A lone cysteine sits at the start of a helix on the target, an anti-sigma factor antagonist, with an aspartate just before it and a series of arginines farther along. The starting design was a helical minibinder of 93 residues placed across this surface. All structures and outcomes here were computed, and none was tested by experiment.

Target sequence: MSIEHAEIHSSEGNLQGGEESVGGDVDVHHDPAPLTRHLRIHRDGGHLVLEFHGEIDVAAASEITPFLDSATGRPTPRVVIDLRPVEFFDCSGLRLLFRARRRVLAQGGTLHLVCTEPLTLRILRITGLAQVLPPSASVAEALSRPEAAGSVETG

Starting binder sequence: SEEFEEELREILQALIEELEEAENIFEKYLLEFKGQLIIGLIDKIDVEEIEKLRERVTKKIREMGDPEEAEKVIKEMEEEFKFFKEIYKKLRQ

Predicted complex (target, then binder):
Amino acid sequence: MSIEHAEIHSSEGNLQGGEESVGGDVDVHHDPAPLTRHLRIHRDGGHLVLEFHGEIDVAAASEITPFLDSATGRPTPRVVIDLRPVEFFDCSGLRLLFRARRRVLAQGGTLHLVCTEPLTLRILRITGLAQVLPPSASVAEALSRPEAAGSVETG
Amino acid sequence: SEEFEEELREILQALIEELEEAENIFEKYLLEFKGQLIIGLIDKIDVEEIEKLRERVTKKIREMGDPEEAEKVIKEMEEEFKFFKEIYKKLRQ
């Protein structure tokens, strides 16, 4: 019996504890309750989709981190990070992506990135993250890729 | 130059690692600002846009209720921004 327990006491969402799979069997197509102003989580098949919203600065990253850690700290996590609702993305957002990738790799899971905004895509490219975590245009496209822990690079 | 851009990317990676390790919220804002300066050098972002970011961060950290710490970070951001402008000017040559 595996119980995922996340202690989220500053969350503005209704999700509490490790019951993030609650409602996973309900056909909830895209409108989960927000956990904070900057994060929504829902399931799409066997993956948790973390939607980032708004301006992802230091404050937003601090609010997102505990949820991100819960999602990426499971055994063999299957995670999609969706940046399409992001209005501003800086190095605080990059930190979250690198952190997620590192944690997913450590657990042998998979991580997909969804991003279509040209300015955000440019940041991903100039920092090199797009090479190791290539963005897809939609969740459906991301999930059609081979399941790998983000991009796998052999040096 | 491509060699300079690669040096900037290495500096950015180091800043992101520092940001990951930082525990102090004011230090996090300073590191965030420094990272945006490096991105601005690589992507040749308009100096006016970086100034708007500095003003936005300044406002946020002043609202956090520790004015001594806020003013320290604001001063450091101003010094970093001055250095950024000097480098940015050279890159236009």

Each round made one mutation in the template, meaning the best design up to that point, and was judged against it.

## Round 1: L19R

After L19R, the predicted affinity for the target was far lower. Leu19, on the binder's first helix, had rested against the target's Cys91 and Arg95, and the mutant could not be placed reliably. The new arginine probably brought a positive charge too close to Arg95 while giving up a compact nonpolar contact.

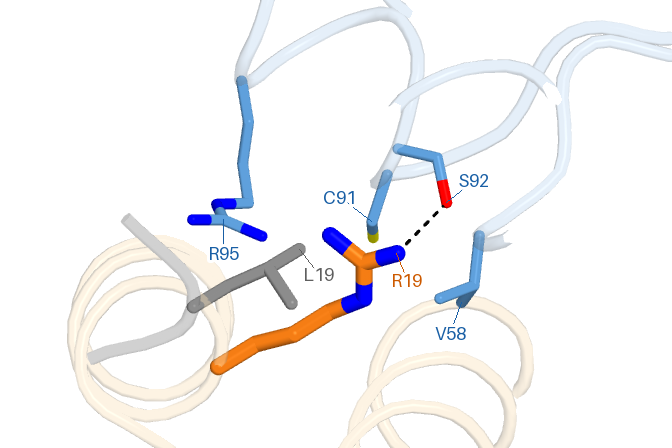
L19R near the target's Val58, Cys91, Ser92 and Arg95, with the old side chain in gray, the new one in orange and target residues in blue. Here and below, any dashes link polar atoms that lie close in one sampled model; the text counts only contacts that most of the models share.

## Round 2: E32Y

E32Y greatly weakened predicted binding. Glu32, on the binder's second helix, had fitted among the target's Asp57, Val58, Asp90 and Cys91, hydrogen bonding to Ser92 and the Val58 backbone. Tyrosine removed the like-charge pairing with Asp90, but no dependable complex emerged. A bulky ring presumably could not reproduce the carboxylate's hydrogen bonds in that space.

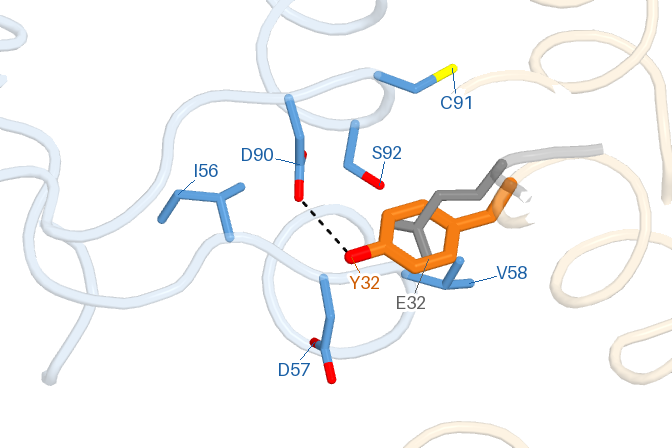
E32Y with target residues Asp57, Val58, Asp90, Cys91 and Ser92.

## Round 3: I39W

Under I39W, the modelled interface became much weaker. Ile39, on the binder's second helix, had only grazed the target's Cys91, Leu94 and Ile126, whereas tryptophan packed against Ile123. That added contact does not explain the loss, though the large ring may have disturbed how the helix sat.

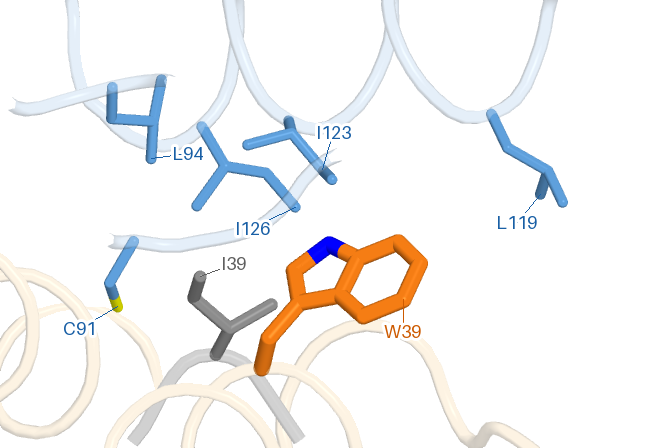
I39W among the target's Cys91, Leu94, Ile123 and Ile126.

## Round 4: G35W

G35W made the binder far less potent than the template in the prediction. Gly35, on the second helix, had lain just within reach of the target's Cys91. Tryptophan pressed against Asp90, Cys91, Leu94 and Ile123. Elsewhere, the binder's Arg9 gained packing on Ile126, and its Ile42 backbone formed a hydrogen bond to Arg122. The extra contacts may reflect a shifted fit, with glycine having allowed a close approach that tryptophan obstructed.

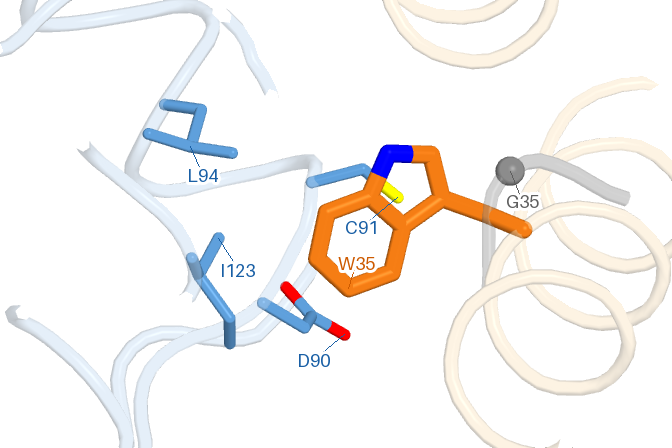
G35W beside target residues Asp90, Cys91, Leu94 and Ile123.

## Round 5: E20I

After E20I, the computed affinity fell sharply. Glu20, on the binder's first helix, had lain along the target's Arg95 and Arg99 and formed salt bridges with both and with Arg102. The isoleucine variant had no reliable bound position, probably because nothing now balanced that cluster of positive charge.

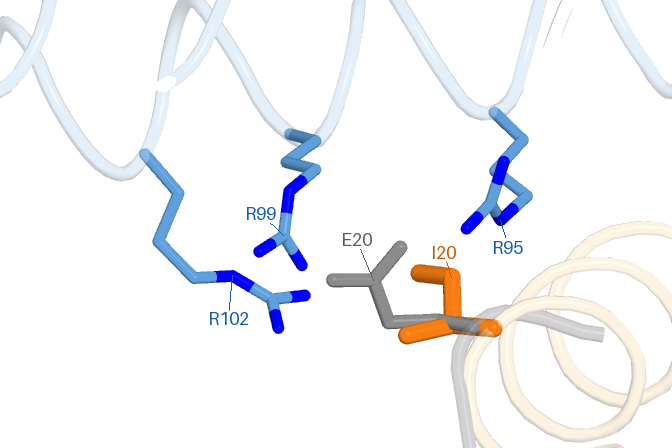
E20I facing the target's Arg95, Arg99 and Arg102.

## Round 6: E20M

E20M severely weakened predicted binding, leaving the binder's placement uncertain. Methionine is unbranched and flexible, so in principle it could follow the arginine side chains as Glu20 had. It cannot form salt bridges, however, which suggested that reach was no substitute for charge.

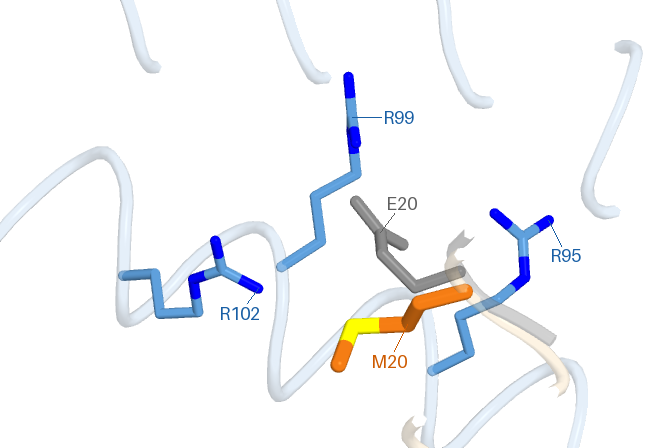
E20M alongside target residues Arg95, Arg99 and Arg102.

## Round 7: E20R

Under E20R, the predicted interface became far weaker, and no trustworthy arrangement of the chains was found. The mutation replaced Glu20's attraction to the target's Arg95, Arg99 and Arg102 with a like charge. Repulsion probably compounded the loss of the salt bridges.

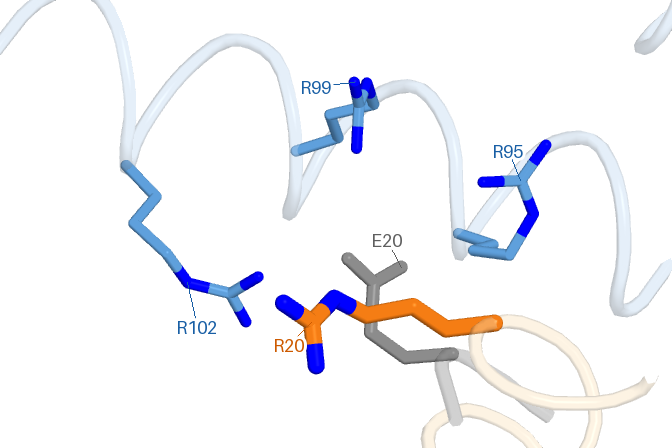
E20R opposite Arg95, Arg99 and Arg102 of the target.

## Round 8: E20K

E20K left the binder much less potent in the model, again without a credible bound position. Lysine has a smaller charged group than arginine, but it too is positive and could not take over Glu20's pairing with the target's arginines.

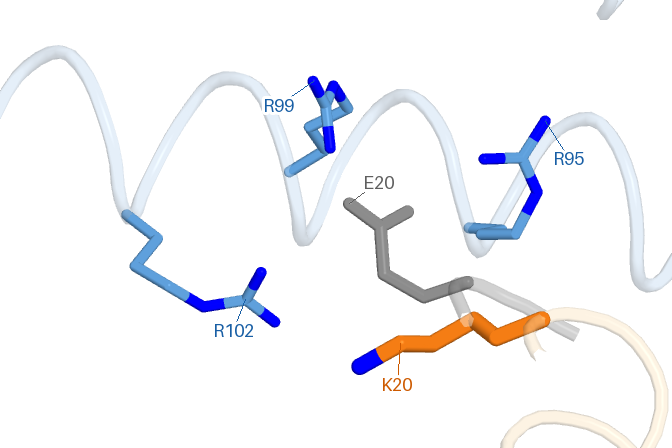
E20K shown with the target's Arg95, Arg99 and Arg102.

## Round 9: K28R

After K28R, the predicted affinity was lower. Lys28, on the binder's second helix, had packed against the target's Val58. Arginine kept that contact but brought its charge close to the target's Arg95. The resulting repulsion may explain why even this conservative exchange carried a cost.

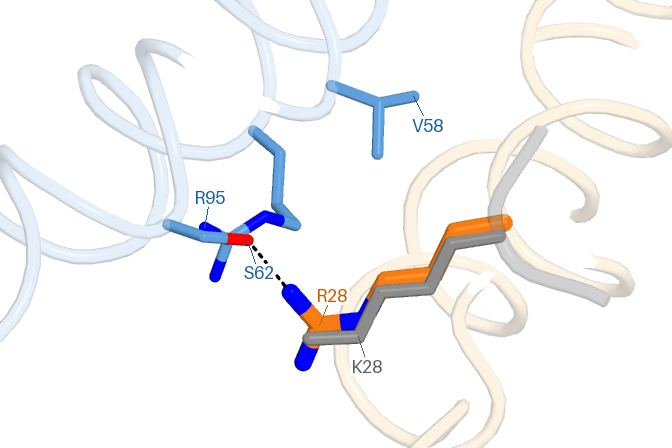
K28R near target residues Val58, Ser62 and Arg95.

## Round 10: K60W

K60W markedly weakened computed binding. Lys60, on the binder's third helix, had formed a salt bridge with Asp57 in a target loop, and tryptophan found no lasting contact to replace it. This acidic part of the site appeared to need a positive partner, in contrast to the arginine cluster.

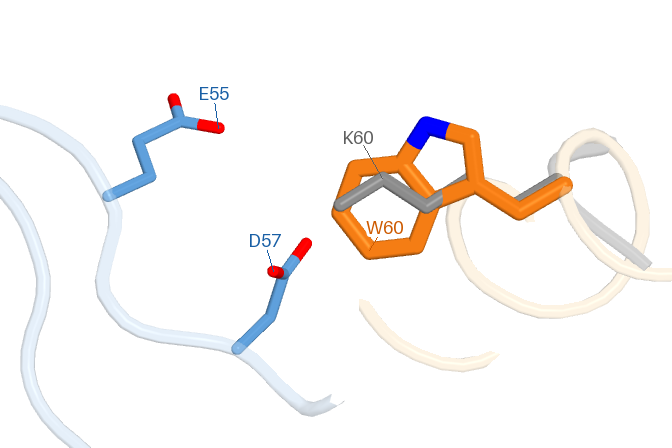
K60W beside the target's Glu55 and Asp57.

## Round 11: E20T

Under E20T, the modelled interface became much weaker, and the binder could not be positioned with confidence. Threonine can hydrogen bond, but it is short and neutral. Like the nonpolar and positive replacements for Glu20, it lacked the negative charge that the target's arginines seemed to require.

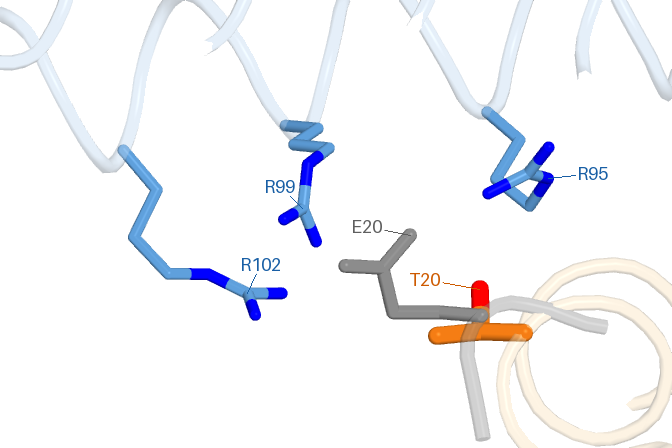
E20T in front of target residues Arg95, Arg99 and Arg102.

## Round 12: I39F

I39F lowered the binder's predicted potency, though less drastically than I39W had. Phenylalanine packed on the target's Ile123 and Ile126, where Ile39 had made only glancing contact with the surface. The contacts alone again gave no reason for the decline, but the milder penalty for a smaller ring was consistent with limited room.

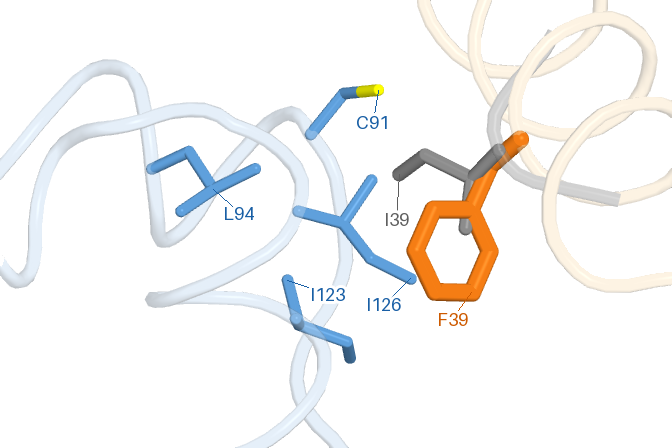
I39F surrounded by the target's Cys91, Leu94, Ile123 and Ile126.

## Round 13: L53Y

After L53Y, the predicted affinity was higher. Leu53, on the binder's third helix, had only brushed Phe88 in a target loop. Tyrosine packed against that ring and hydrogen bonded to Asp90, while the binder's Lys60 gained a salt bridge with the target's Glu55. An aromatic ring with a polar tip plausibly suited a loop offering both a nonpolar face and a carboxylate. The Tyr53 variant replaced the starting design as the template.

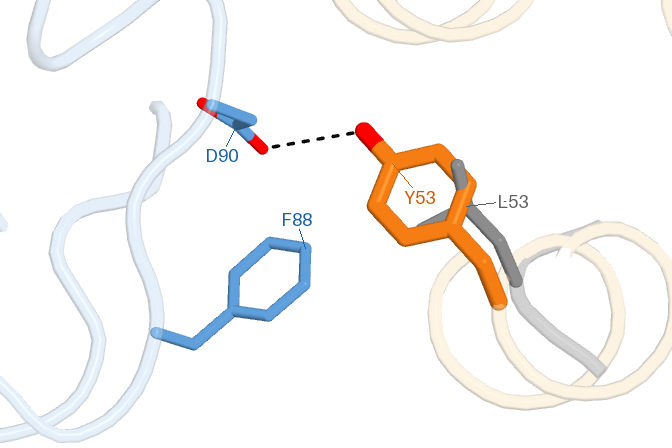
L53Y next to target residues Phe88 and Asp90.

## Round 14: D43L

D43L improved predicted binding. Asp43, on the binder's second helix, had touched the target's Arg122 and Ile126 and formed a salt bridge with Arg122. Leucine gave up that bridge but packed against Arg122, Ile123 and Ile126, and its backbone hydrogen bonded to Arg122. The binder's Ile39 also settled against Ile123. Covering this largely nonpolar patch was apparently worth more than the charge pair, and Leu43 joined Tyr53 in the template.

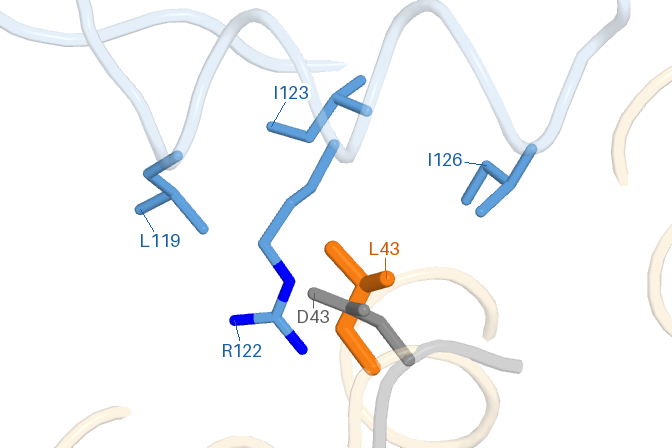
D43L with the target's Leu119, Arg122, Ile123 and Ile126.

## Round 15: L19E

Under L19E, the computed interface became far weaker. Glutamate stayed against the target's Arg95, formed a salt bridge with it and hydrogen bonded to Ser92, but Leu19's packing on Cys91 was lost. The binder's Lys28 also came close to the like charge of Arg95. Since arginine had fared poorly here too, on the earlier template, the position seemed to need nonpolar packing more than a charge of either sign.

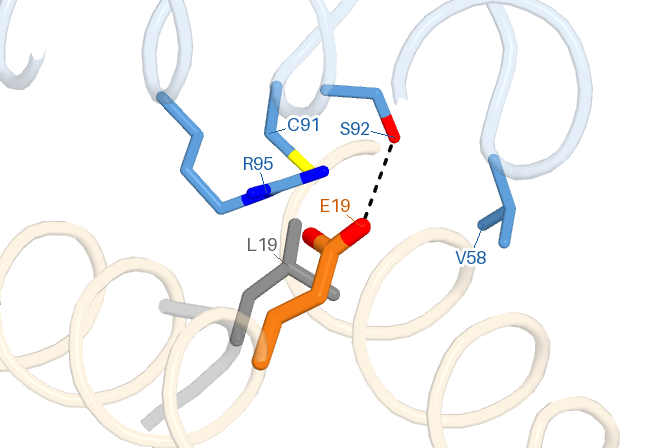
L19E among target residues Val58, Cys91, Ser92 and Arg95.

## Round 16: I39Y

I39Y made the binder far less potent than the template in the prediction. Ile39 had by then been packing on the target's Ile123 and Ile126. Tyrosine contacted Asp90, Cys91, Leu94 and Ile123 and hydrogen bonded to the Asp90 backbone, and the binder's Leu19 gained contact with Ser92. However, both position 39 and the binder's Leu43 lost their packing on Ile126. Together with the tryptophan and phenylalanine results, this suggested that an aromatic ring here upset the seating of the helix.

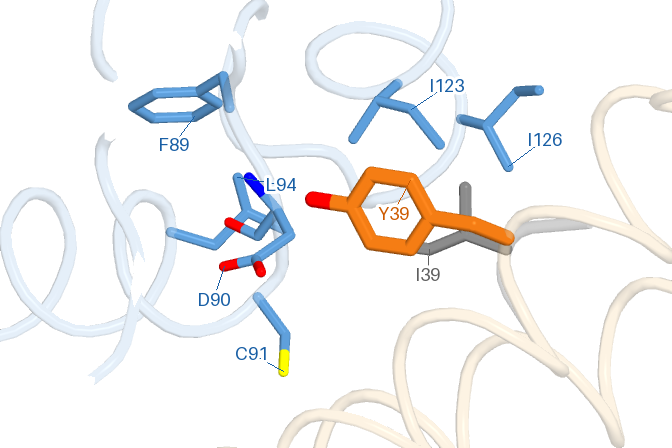
I39Y near the target's Asp90, Cys91, Leu94, Ile123 and Ile126.

## The final design

The best design carried D43L/L53Y. Its predicted binding was far better than that of the starting design, and its interface was modelled with confidence.

Final binder sequence: SEEFEEELREILQALIEELEEAENIFEKYLLEFKGQLIIGLILKIDVEEIEKYRERVTKKIREMGDPEEAEKVIKEMEEEFKFFKEIYKKLRQ

In the final model, Tyr53 still packed on the target's Phe88, but its hydrogen bond to Asp90 was absent, making the ring contact the more consistent feature. The binder's Lys60 paired with both Glu55 and Asp57, and its Arg56 also paired with Glu55.

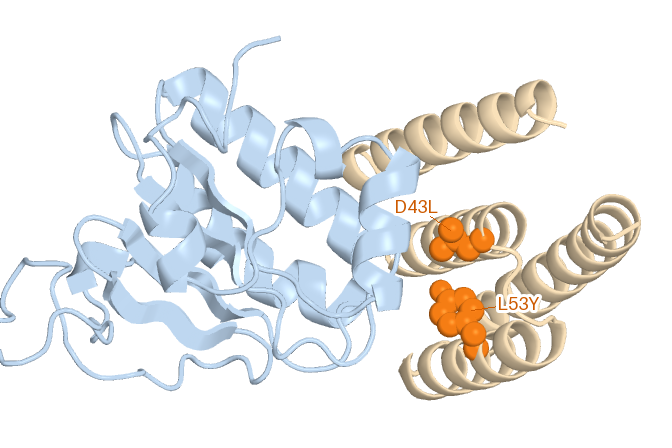
The whole final complex, with the target in pale blue, the binder in pale orange and the side chains that differ from the start as orange spheres.

## What the target wanted

The predictions favored charges matched to each part of the site. The binder's Glu20 answered the target's Arg95, Arg99 and Arg102, and its Lys60 answered Glu55 and Asp57. Glu32 supplied hydrogen bonds to Ser92 and the Val58 backbone despite the nearby Asp90.

For packing, they favored aliphatic side chains, with Leu19 on the target's Cys91 and Arg95, and Ile39 and Leu43 on Ile123 and Ile126. The binder's Ile16 lay against Leu94, Arg95 and Phe98 in both the starting and final models, but was never varied. The one aromatic addition that helped was Tyr53, beside the target's Phe88.

The predictions argued against neutral or positive residues at binder position 20, charges at 19, arginine at 28, and aromatic rings at 32, 35, 39 or 60. Added contacts were a poor guide on their own, since several large side chains touched more of the target yet lowered the predicted affinity.